# Shaping a minibinder against a sigma-70 factor

Our target was a DNA-directed RNA polymerase sigma-70 factor: MHNLKLVKKAKSNDIEAFEELLTLHSEQLYRTAFLYVGNREDALDIVQETSYKAFLAIKTLKKNKYFSTWLTKILINTAYEFLNKRKREVPLENIDQYLAKQDEFNVEQIDLLRAVNNLKGTYRDAIILFYFRDLPIKEIAIIMGVPENTVKTYLHRGKEQLKKKLKEAELSEGKILSGFI

We began with this 92-residue minibinder: MLQRLMRELQRRQQRIARAIIRLRRTRSPRVKRRIIRRIKRMIRRAKRLLERVFRQARRDPNATPEDSQMADALLAGLYWLEIVFYVNYNPL

A model of the two together, with the target as the first chain:
């Protein structure tokens, strides 16, 4: 629909078309970034950096119909750059205290956030893209650069690893659900 | 308008949580499958409402930092509900 025309124009140095294209995606980019970093300020920075990288790289997009997929890949890579920078700036023994300062979370949500953040990155990516972004496995495979069966394996392994980490943190399903009732 | 949307999303999250609790107490495989499908629909609809919340928060000149903080909390809450559901009840 409208996206394909905007992508074509943006690749031809139409800055207004590029800005409109990012406006159409900005809320989804923010929500995805927030799931990776857990705070508003970093999520906004990731969206801005993603937008800048996309602007510089849009001519490398080979098939215009994959703009959203391509943009999501840039977002995820940018989010990991931010996470890696924070690991260097926060000593490992203090990382739990840093996460606990995220104002929007209760104790059970902090433990679940910690468990998701401690997943292998490929499992975390697959879970976010499949369950939160509702992307089909075919598109996730393109984003992650792996076969579709590998995405399925990542989802299965991510589920099992997350289940183990929740048990290790003594976080029960009932405790999490009671926070909503 | 924004606060009305956020209150509705809160109510939907409460309904999803109660549905997961009902699923946990259900023994019949046929009934379990039906409840699982219902929860999947409820989550999808809640995600669409969450999209409206974020669009409205961006567009509303009267939106406060507290409104933005609530929207972020609703995002996190919906994500947590889906993860709890996925880990315990939603095989691939």
């Amino acid at each position: 629909m409208h996206n394909l025309k905007l992508v074509k124009k943006a690749k031809s140095n139409d800055i207004e078309a590029f800005e409109e294209l990012l406006t159409l995606h900005s809320e989804q980019l923010y929500r995805t970034a927030f799931l990776y970093v857990g705070n508003r300020e970093d999520a906004l920075d990731i969206v801005q950096e993603t937008s800048y990288k996309a602007f510089l790289a849009i001519k490398t997009l080979k098939k215009n119909k994959y703009f959203s997929t391509w943009l999501t890949k840039i977002l995820i890579n940018t989010a990991y750059e931010f996470l890696n920078k924070r690991k260097r700036e926060v000593p490992l023994e203090n990382i739990d205290q840093y996460l606990a300062k995220q104002d929007e979370f209760n104790v059970e949500q902090i433990d679940l956030l910690r468990a998701v953040n401690n997943l292998k990155g490929t499992y975390r990516d697959a879970i976010i893209l499949f369950y939160f972004r509702d992307l089909p496995i075919k598109e996730i495979a393109i984003i992650m650069g792996v076969p579709e069966n590998t995405v399925k394996t990542y989802l299965h392994r991510g589920k099992e690893q997350l289940k183990k980490k929740l048990k290790e943190a003594e976080l029960s399903e009932g405790k999490i659900l009671s926070g909503f009732i | 308008m924004l606060q009305r949307l956020m209150r509705e999303l809160q109510r939907r999250q409460q309904r999803i949580a109660r549905a997961i609790i009902r699923l946990r107490r259900t023994r019949s495989p046929r009934v379990k499958r039906r409840i699982i499908r219902r929860i999947k629909r409820m989550i999808r609809r809640a995600k669409r409402l969450l999209e409206r919340v974020f669009r409205q928060a961006r567009r509303d000149p009267n939106a406060t930092p507290e409104d933005s903080q609530m929207a972020d909390a609703l995002l996190a809450g919906l994500y947590w509900l889906e993860i709890v559901f996925y880990v315990n009840y939603n095989p691939l």

Let's look at the site. The binder's third helix lay across a largely hydrophobic target surface that included F34, L35, L112, V116, Y131 and F132. Its second helix reached the target's charged E27, R31 and D134, while its first met the target's C-terminal stretch around L177 and F180.

Every structure and every change in binding here was computed, and none was measured. Each variant mutated the best binder so far, which we'll call the incumbent, and was compared with it.

## 1. R24→Q/L75→D

Binder R24, in the first helix, only grazed the target near E173. L75, in the third, nestled among target R31, F34, L35 and F132.

The pair was predicted to impair binding severely, so the starting design stayed. Q24 hydrogen-bonded to target E173 and D75 formed a salt bridge with target R31, but position 75 lost its hydrophobic partners, and binder K47 and L50 no longer rested against target F132. Putting a charge into that greasy patch was probably the main cost, although neither mutation was tested alone.

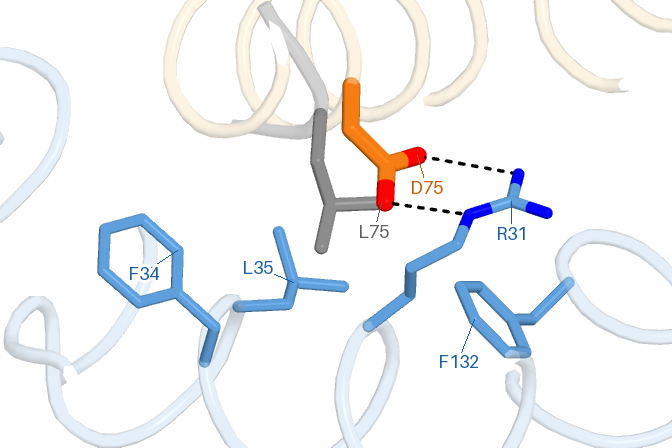
L75→D with target R31, F34, L35 and F132, showing the old side chain in gray, the new in orange and target residues in blue. Dashes in these pictures mark polar contacts in a single prediction; some don't hold up in repeat predictions, and the text doesn't count them.

## 2. Y79→F

One turn along the third helix, Y79 sat against target L35, V116, I128 and F132. This mutation removed only its hydroxyl.

That was predicted to improve binding, and the variant became the incumbent. F79 kept most of those neighbours, exchanging target I128 for L113. A hydroxyl is costly to bury without a hydrogen-bond partner, so this nonpolar pocket likely suited the bare ring better.

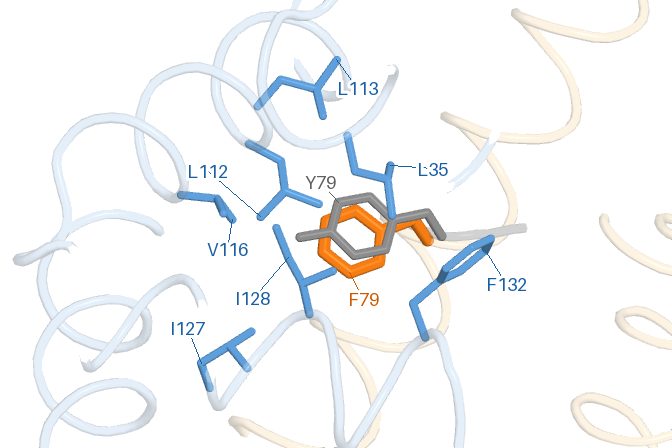
Y79→F among target L35, L113, V116, I128 and F132.

## 3. A76→V/L81→Y

In the same helix, A76 touched target F105, and L81 touched target F180.

Predicted binding improved, and both mutations were carried forward. V76 reached target F34, Q109 and L113 as well as F105. Y81 lay along target I176, G179 and F180, hydrogen-bonding to the backbone there. Either the fuller packing or the new hydrogen bonds could have accounted for the gain; this comparison alone could not separate them.

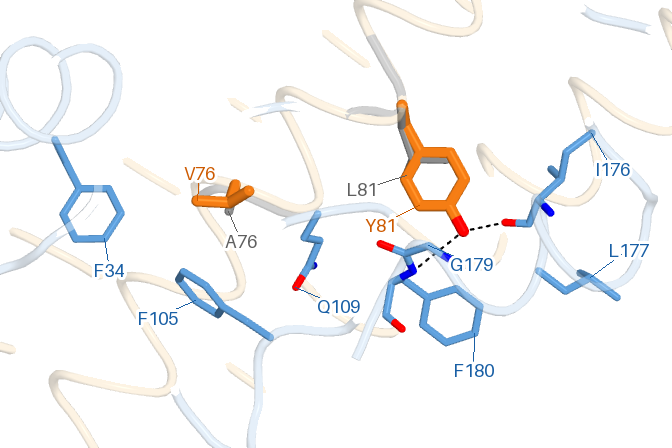
A76→V/L81→Y with target F34, F105, Q109, I176 and F180.

## 4. Y81→L

Here Y81, with its hydrogen bonds to the backbone of target I176 and F180, went back to leucine.

Binding was predicted to stay about the same, and the incumbent kept its tyrosine. L81 touched only target F180, so those hydrogen bonds apparently added little. This told us that V76 likely carried the previous gain, by filling space that alanine had left open.

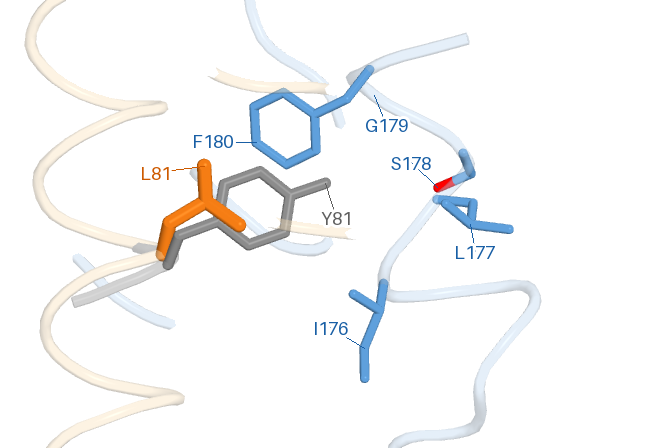
Y81→L beside the target stretch from I176 to F180.

## 5. W80→S/N88→M

In the incumbent's third helix, W80 spread across target E108, L112, L171, I176 and G179 and hydrogen-bonded to the E108 backbone. N88 hardly reached target K163, L166, K167 and L171.

Together, the mutations were predicted to improve binding, giving us a new incumbent. S80 touched just target Q109, while M88 settled against target K163, L166 and K167. Elsewhere, binder F79 gained target L113, and first-helix contacts shifted. Perhaps removing the bulky ring let the helix seat better, or perhaps methionine suited the leucine and the long carbon stems of the lysines.

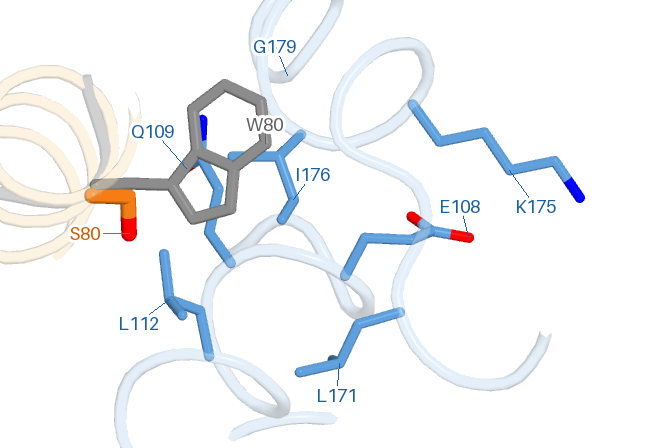
W80→S with target E108, Q109, L112, L171 and I176.

## 6. S68→N/M88→N

Near the start of the third helix, S68 leaned on target R40. At the far end, M88 lay against target K163, L166 and K167.

The prediction showed no real change in binding, and neither mutation was kept. N68 hydrogen-bonded to target R40, and N88 to target E173, which binder Y89 released. Methionine thus looked dispensable, pointing to W80→S as the source of the earlier gain, though the mutation at 68 could have masked a loss.

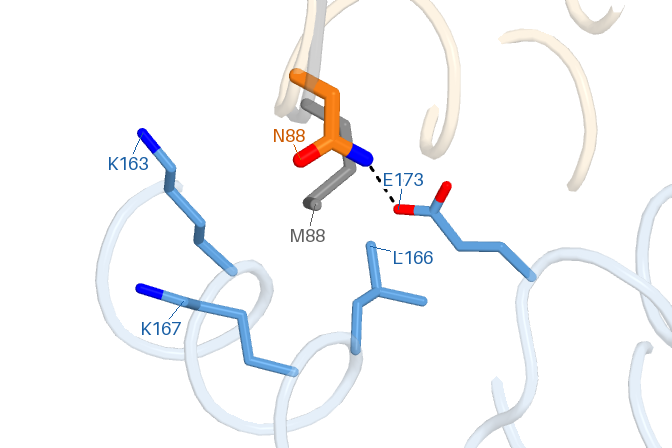
M88→N near target K163, L166, K167 and E173.

## 7. E66→Q/S68→H

Early in the third helix, E66 had only a glancing contact with target E104, and S68 still rested on target R40.

Predicted binding held level, so the incumbent stood. Q66 remained at the margin. H68 hydrogen-bonded to target R40, but binder D72 lost its salt bridge to that arginine, so one polar interaction may simply have replaced another.

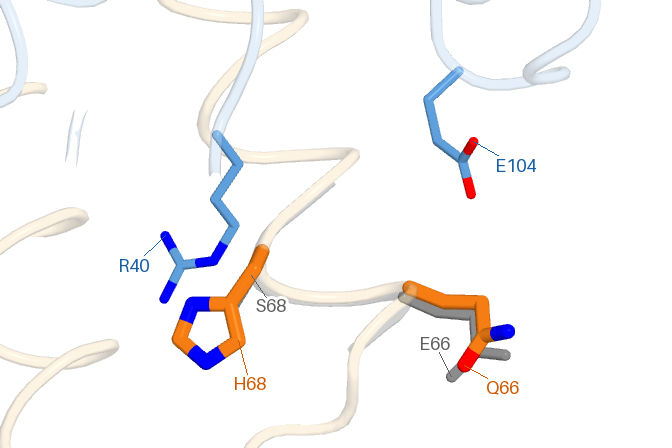
E66→Q/S68→H with target R40 and E104.

## 8. S68→H/E82→I/N90→V

Binder S68 touched target R40. E82, further along the third helix, lay against target Y131, near the negative charge of target D134. N90, in the terminal loop, brushed target K159.

This combination was predicted to improve binding, and all three mutations entered the incumbent. H68 again hydrogen-bonded to target R40 as binder D72 lost its salt bridge. I82 kept the contact with target Y131, and the V90 backbone hydrogen-bonded to target K159. Since H68 had brought no gain in variant 7, relief of charge repulsion at 82 or a better-placed loop seemed likelier explanations, but neither was isolated.

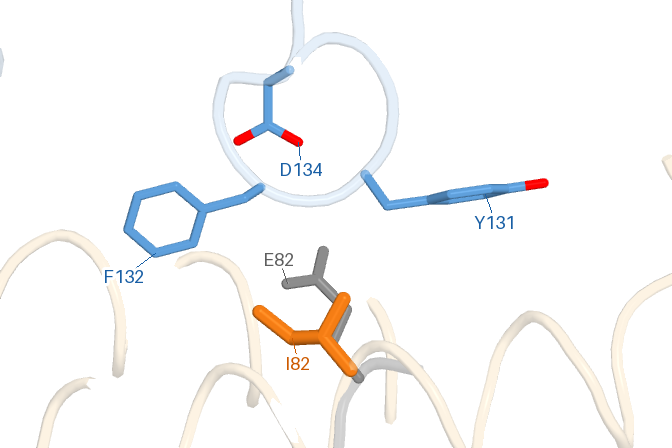
E82→I beside target Y131, F132 and D134.

## 9. E66→Q/H68→R

Back at the start of that helix, E66 skimmed target E104, while H68 held its hydrogen bond to target R40.

These mutations were predicted neither to improve nor to impair binding appreciably, and were set aside. R68 brought a like charge near target R40, but Q66 hydrogen-bonded to target E104 and binder D72 regained its salt bridge. Those effects may have cancelled, or this polar edge may have mattered little.

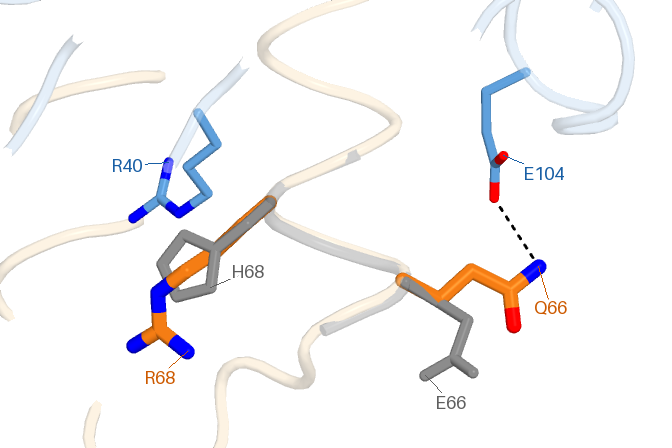
E66→Q/H68→R with target R40 and E104.

## 10. D72→N/L92→K

D72, in the third helix, hydrogen-bonded to target Y30 and touched target F34 and F105. L92, the binder's C-terminal residue, lay on target L155, H156 and K159.

Little changed in predicted binding, and the incumbent remained. N72 preserved the hydrogen bond to target Y30, suggesting that the charge was unnecessary. K92 gave up nearly all contact, so the tip of the chain probably contributed little.

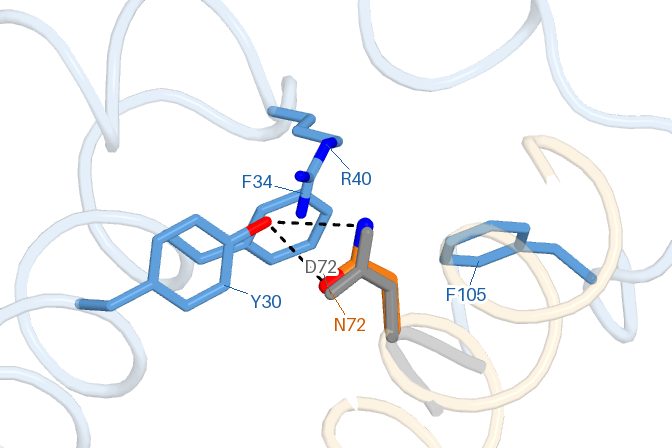
D72→N with target Y30, F34, R40 and F105.

## 11. Q14→V/R24→N

Over in the first helix, Q14 touched target F180, and R24 now formed a salt bridge with target E173.

The variant was predicted to bind about as well as the incumbent and was not adopted. Neither V14 nor N24 kept a consistent contact with the target. An exposed salt bridge competes with water, which could explain why this one was so easily spared.

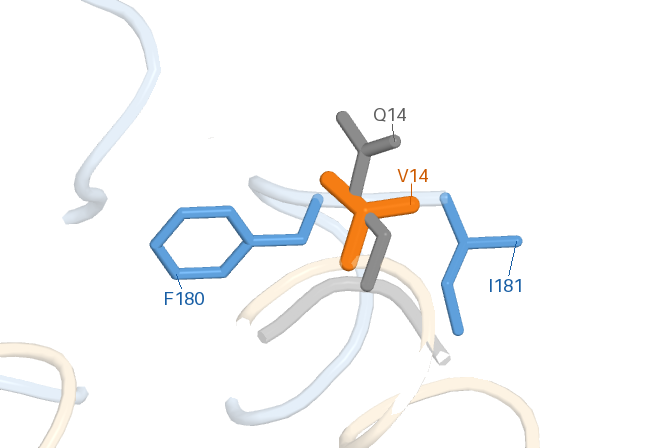
Q14→V near target F180 and I181.

## 12. R55→A/L74→A

R55, in the second helix, scarcely met target E27. L74, in the third, had no regular partner on the target.

Trimming both left predicted binding essentially unchanged, and the incumbent stayed. Neither alanine engaged the target, consistent with positions outside the working interface. That did not tell us whether the binder's own fold would be equally stable.

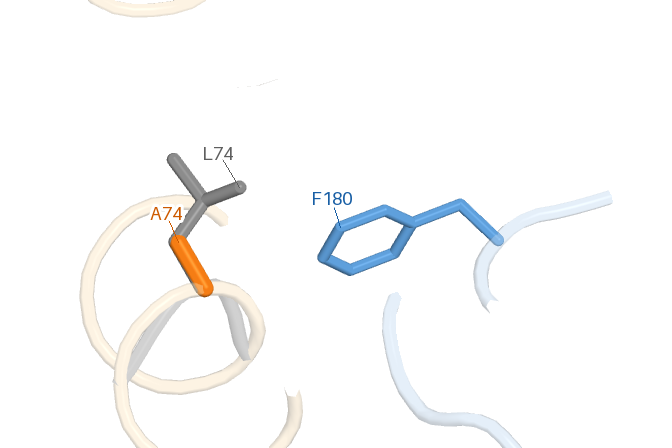
L74→A shown with target F180.

## 13. H68→W/V87→M

These positions sat toward opposite ends of the third helix: H68 hydrogen-bonded to target R40, and V87 tucked against target K159, L162 and K163.

Modelled binding was much the same, so neither mutation was retained. W68 touched target R40 without the hydrogen bond, while M87 traded target K163 for Y131. Both sites apparently had room for a larger side chain without rewarding it.

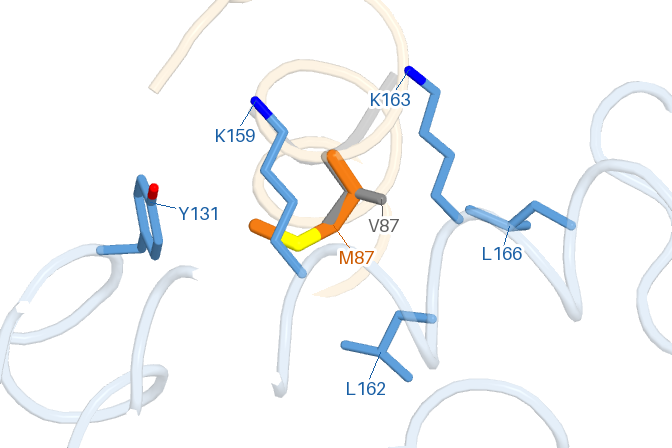
V87→M among target Y131, K159, L162 and K163.

## 14. L92→I

The terminal leucine, resting on target L155, H156 and K159, became its differently branched isomer.

No clear change in binding was predicted, and leucine stayed. I92 kept target H156 and K159 but lost L155. As with lysine earlier, the result suggested an undemanding position.

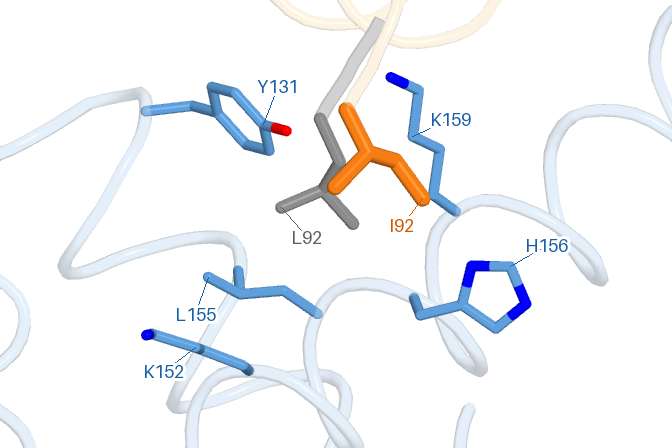
L92→I near target L155, H156 and K159.

## 15. Q14→R/S80→T

Q14, in the first helix, lay against target F180, and S80, in the third, against target Q109.

The variant roughly matched the incumbent in predicted binding and did not replace it. R14 still touched target F180, and T80 reached target L112 as well as Q109. Position 80 seemed able to accept an extra methyl group, in keeping with a preference for compact side chains.

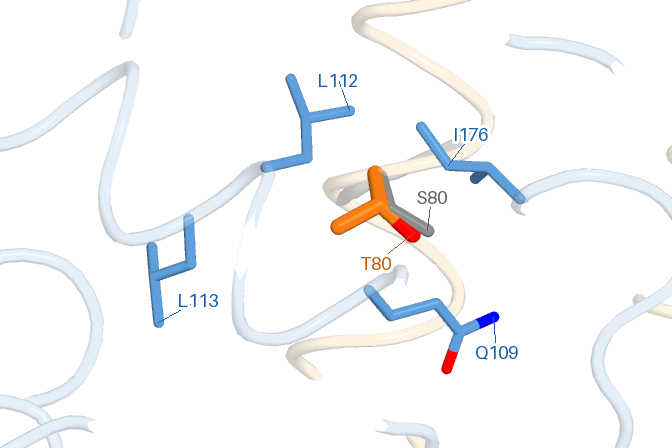
S80→T with target Q109, L112, L113 and I176.

## What this target wants from a binder

The best design overall was variant 8, predicted to bind far better than the start. It carried S68→H/A76→V/Y79→F/W80→S/L81→Y/E82→I/N88→M/N90→V.

Its sequence was: MLQRLMRELQRRQQRIARAIIRLRRTRSPRVKRRIIRRIKRMIRRAKRLLERVFRQARRDPNATPEDHQMADALLVGLFSYIIVFYVMYVPL

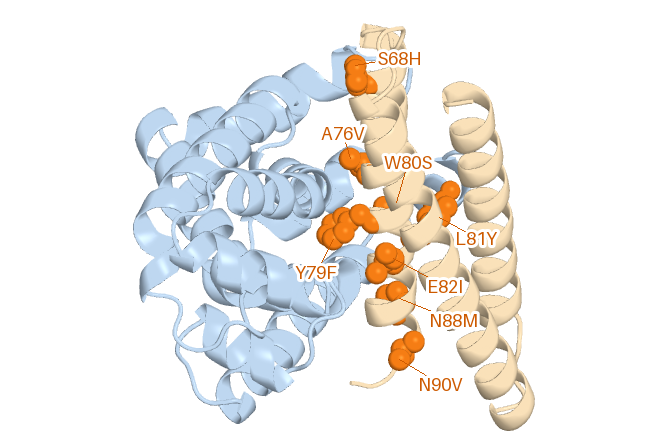
The final complex, with the target in pale blue, the binder in pale orange and side chains that differ from the start as orange spheres.

So what should we take away? The predictions favored a hydrophobic core on the binder's third helix: leucine at 75, valine at 76 and phenylalanine at 79, facing target F34, L35, F105, L113, V116 and F132. Beside it, binder L50 and F54 added packing, and binder K47 and R58 formed salt bridges with target D134 and E27, though these positions were never varied.

With less certainty, because the mutations came in groups, the predictions favored a small residue such as serine or threonine at 80, a nonpolar one at 82 against target Y131, and valine at 90. Binder position 72 held target Y30 with either aspartate or asparagine. Binder positions 14, 66, 68, 81, 87, 88 and 92 tolerated the alternatives tried, and extra hydrogen bonds around the rim brought no reliable gain.

What the predictions suggested avoiding was a hydroxyl on the ring at 79, a bulky aromatic at 80, an acid at 82 near target D134 and, above all, a carboxylate at 75, even when it could form a salt bridge.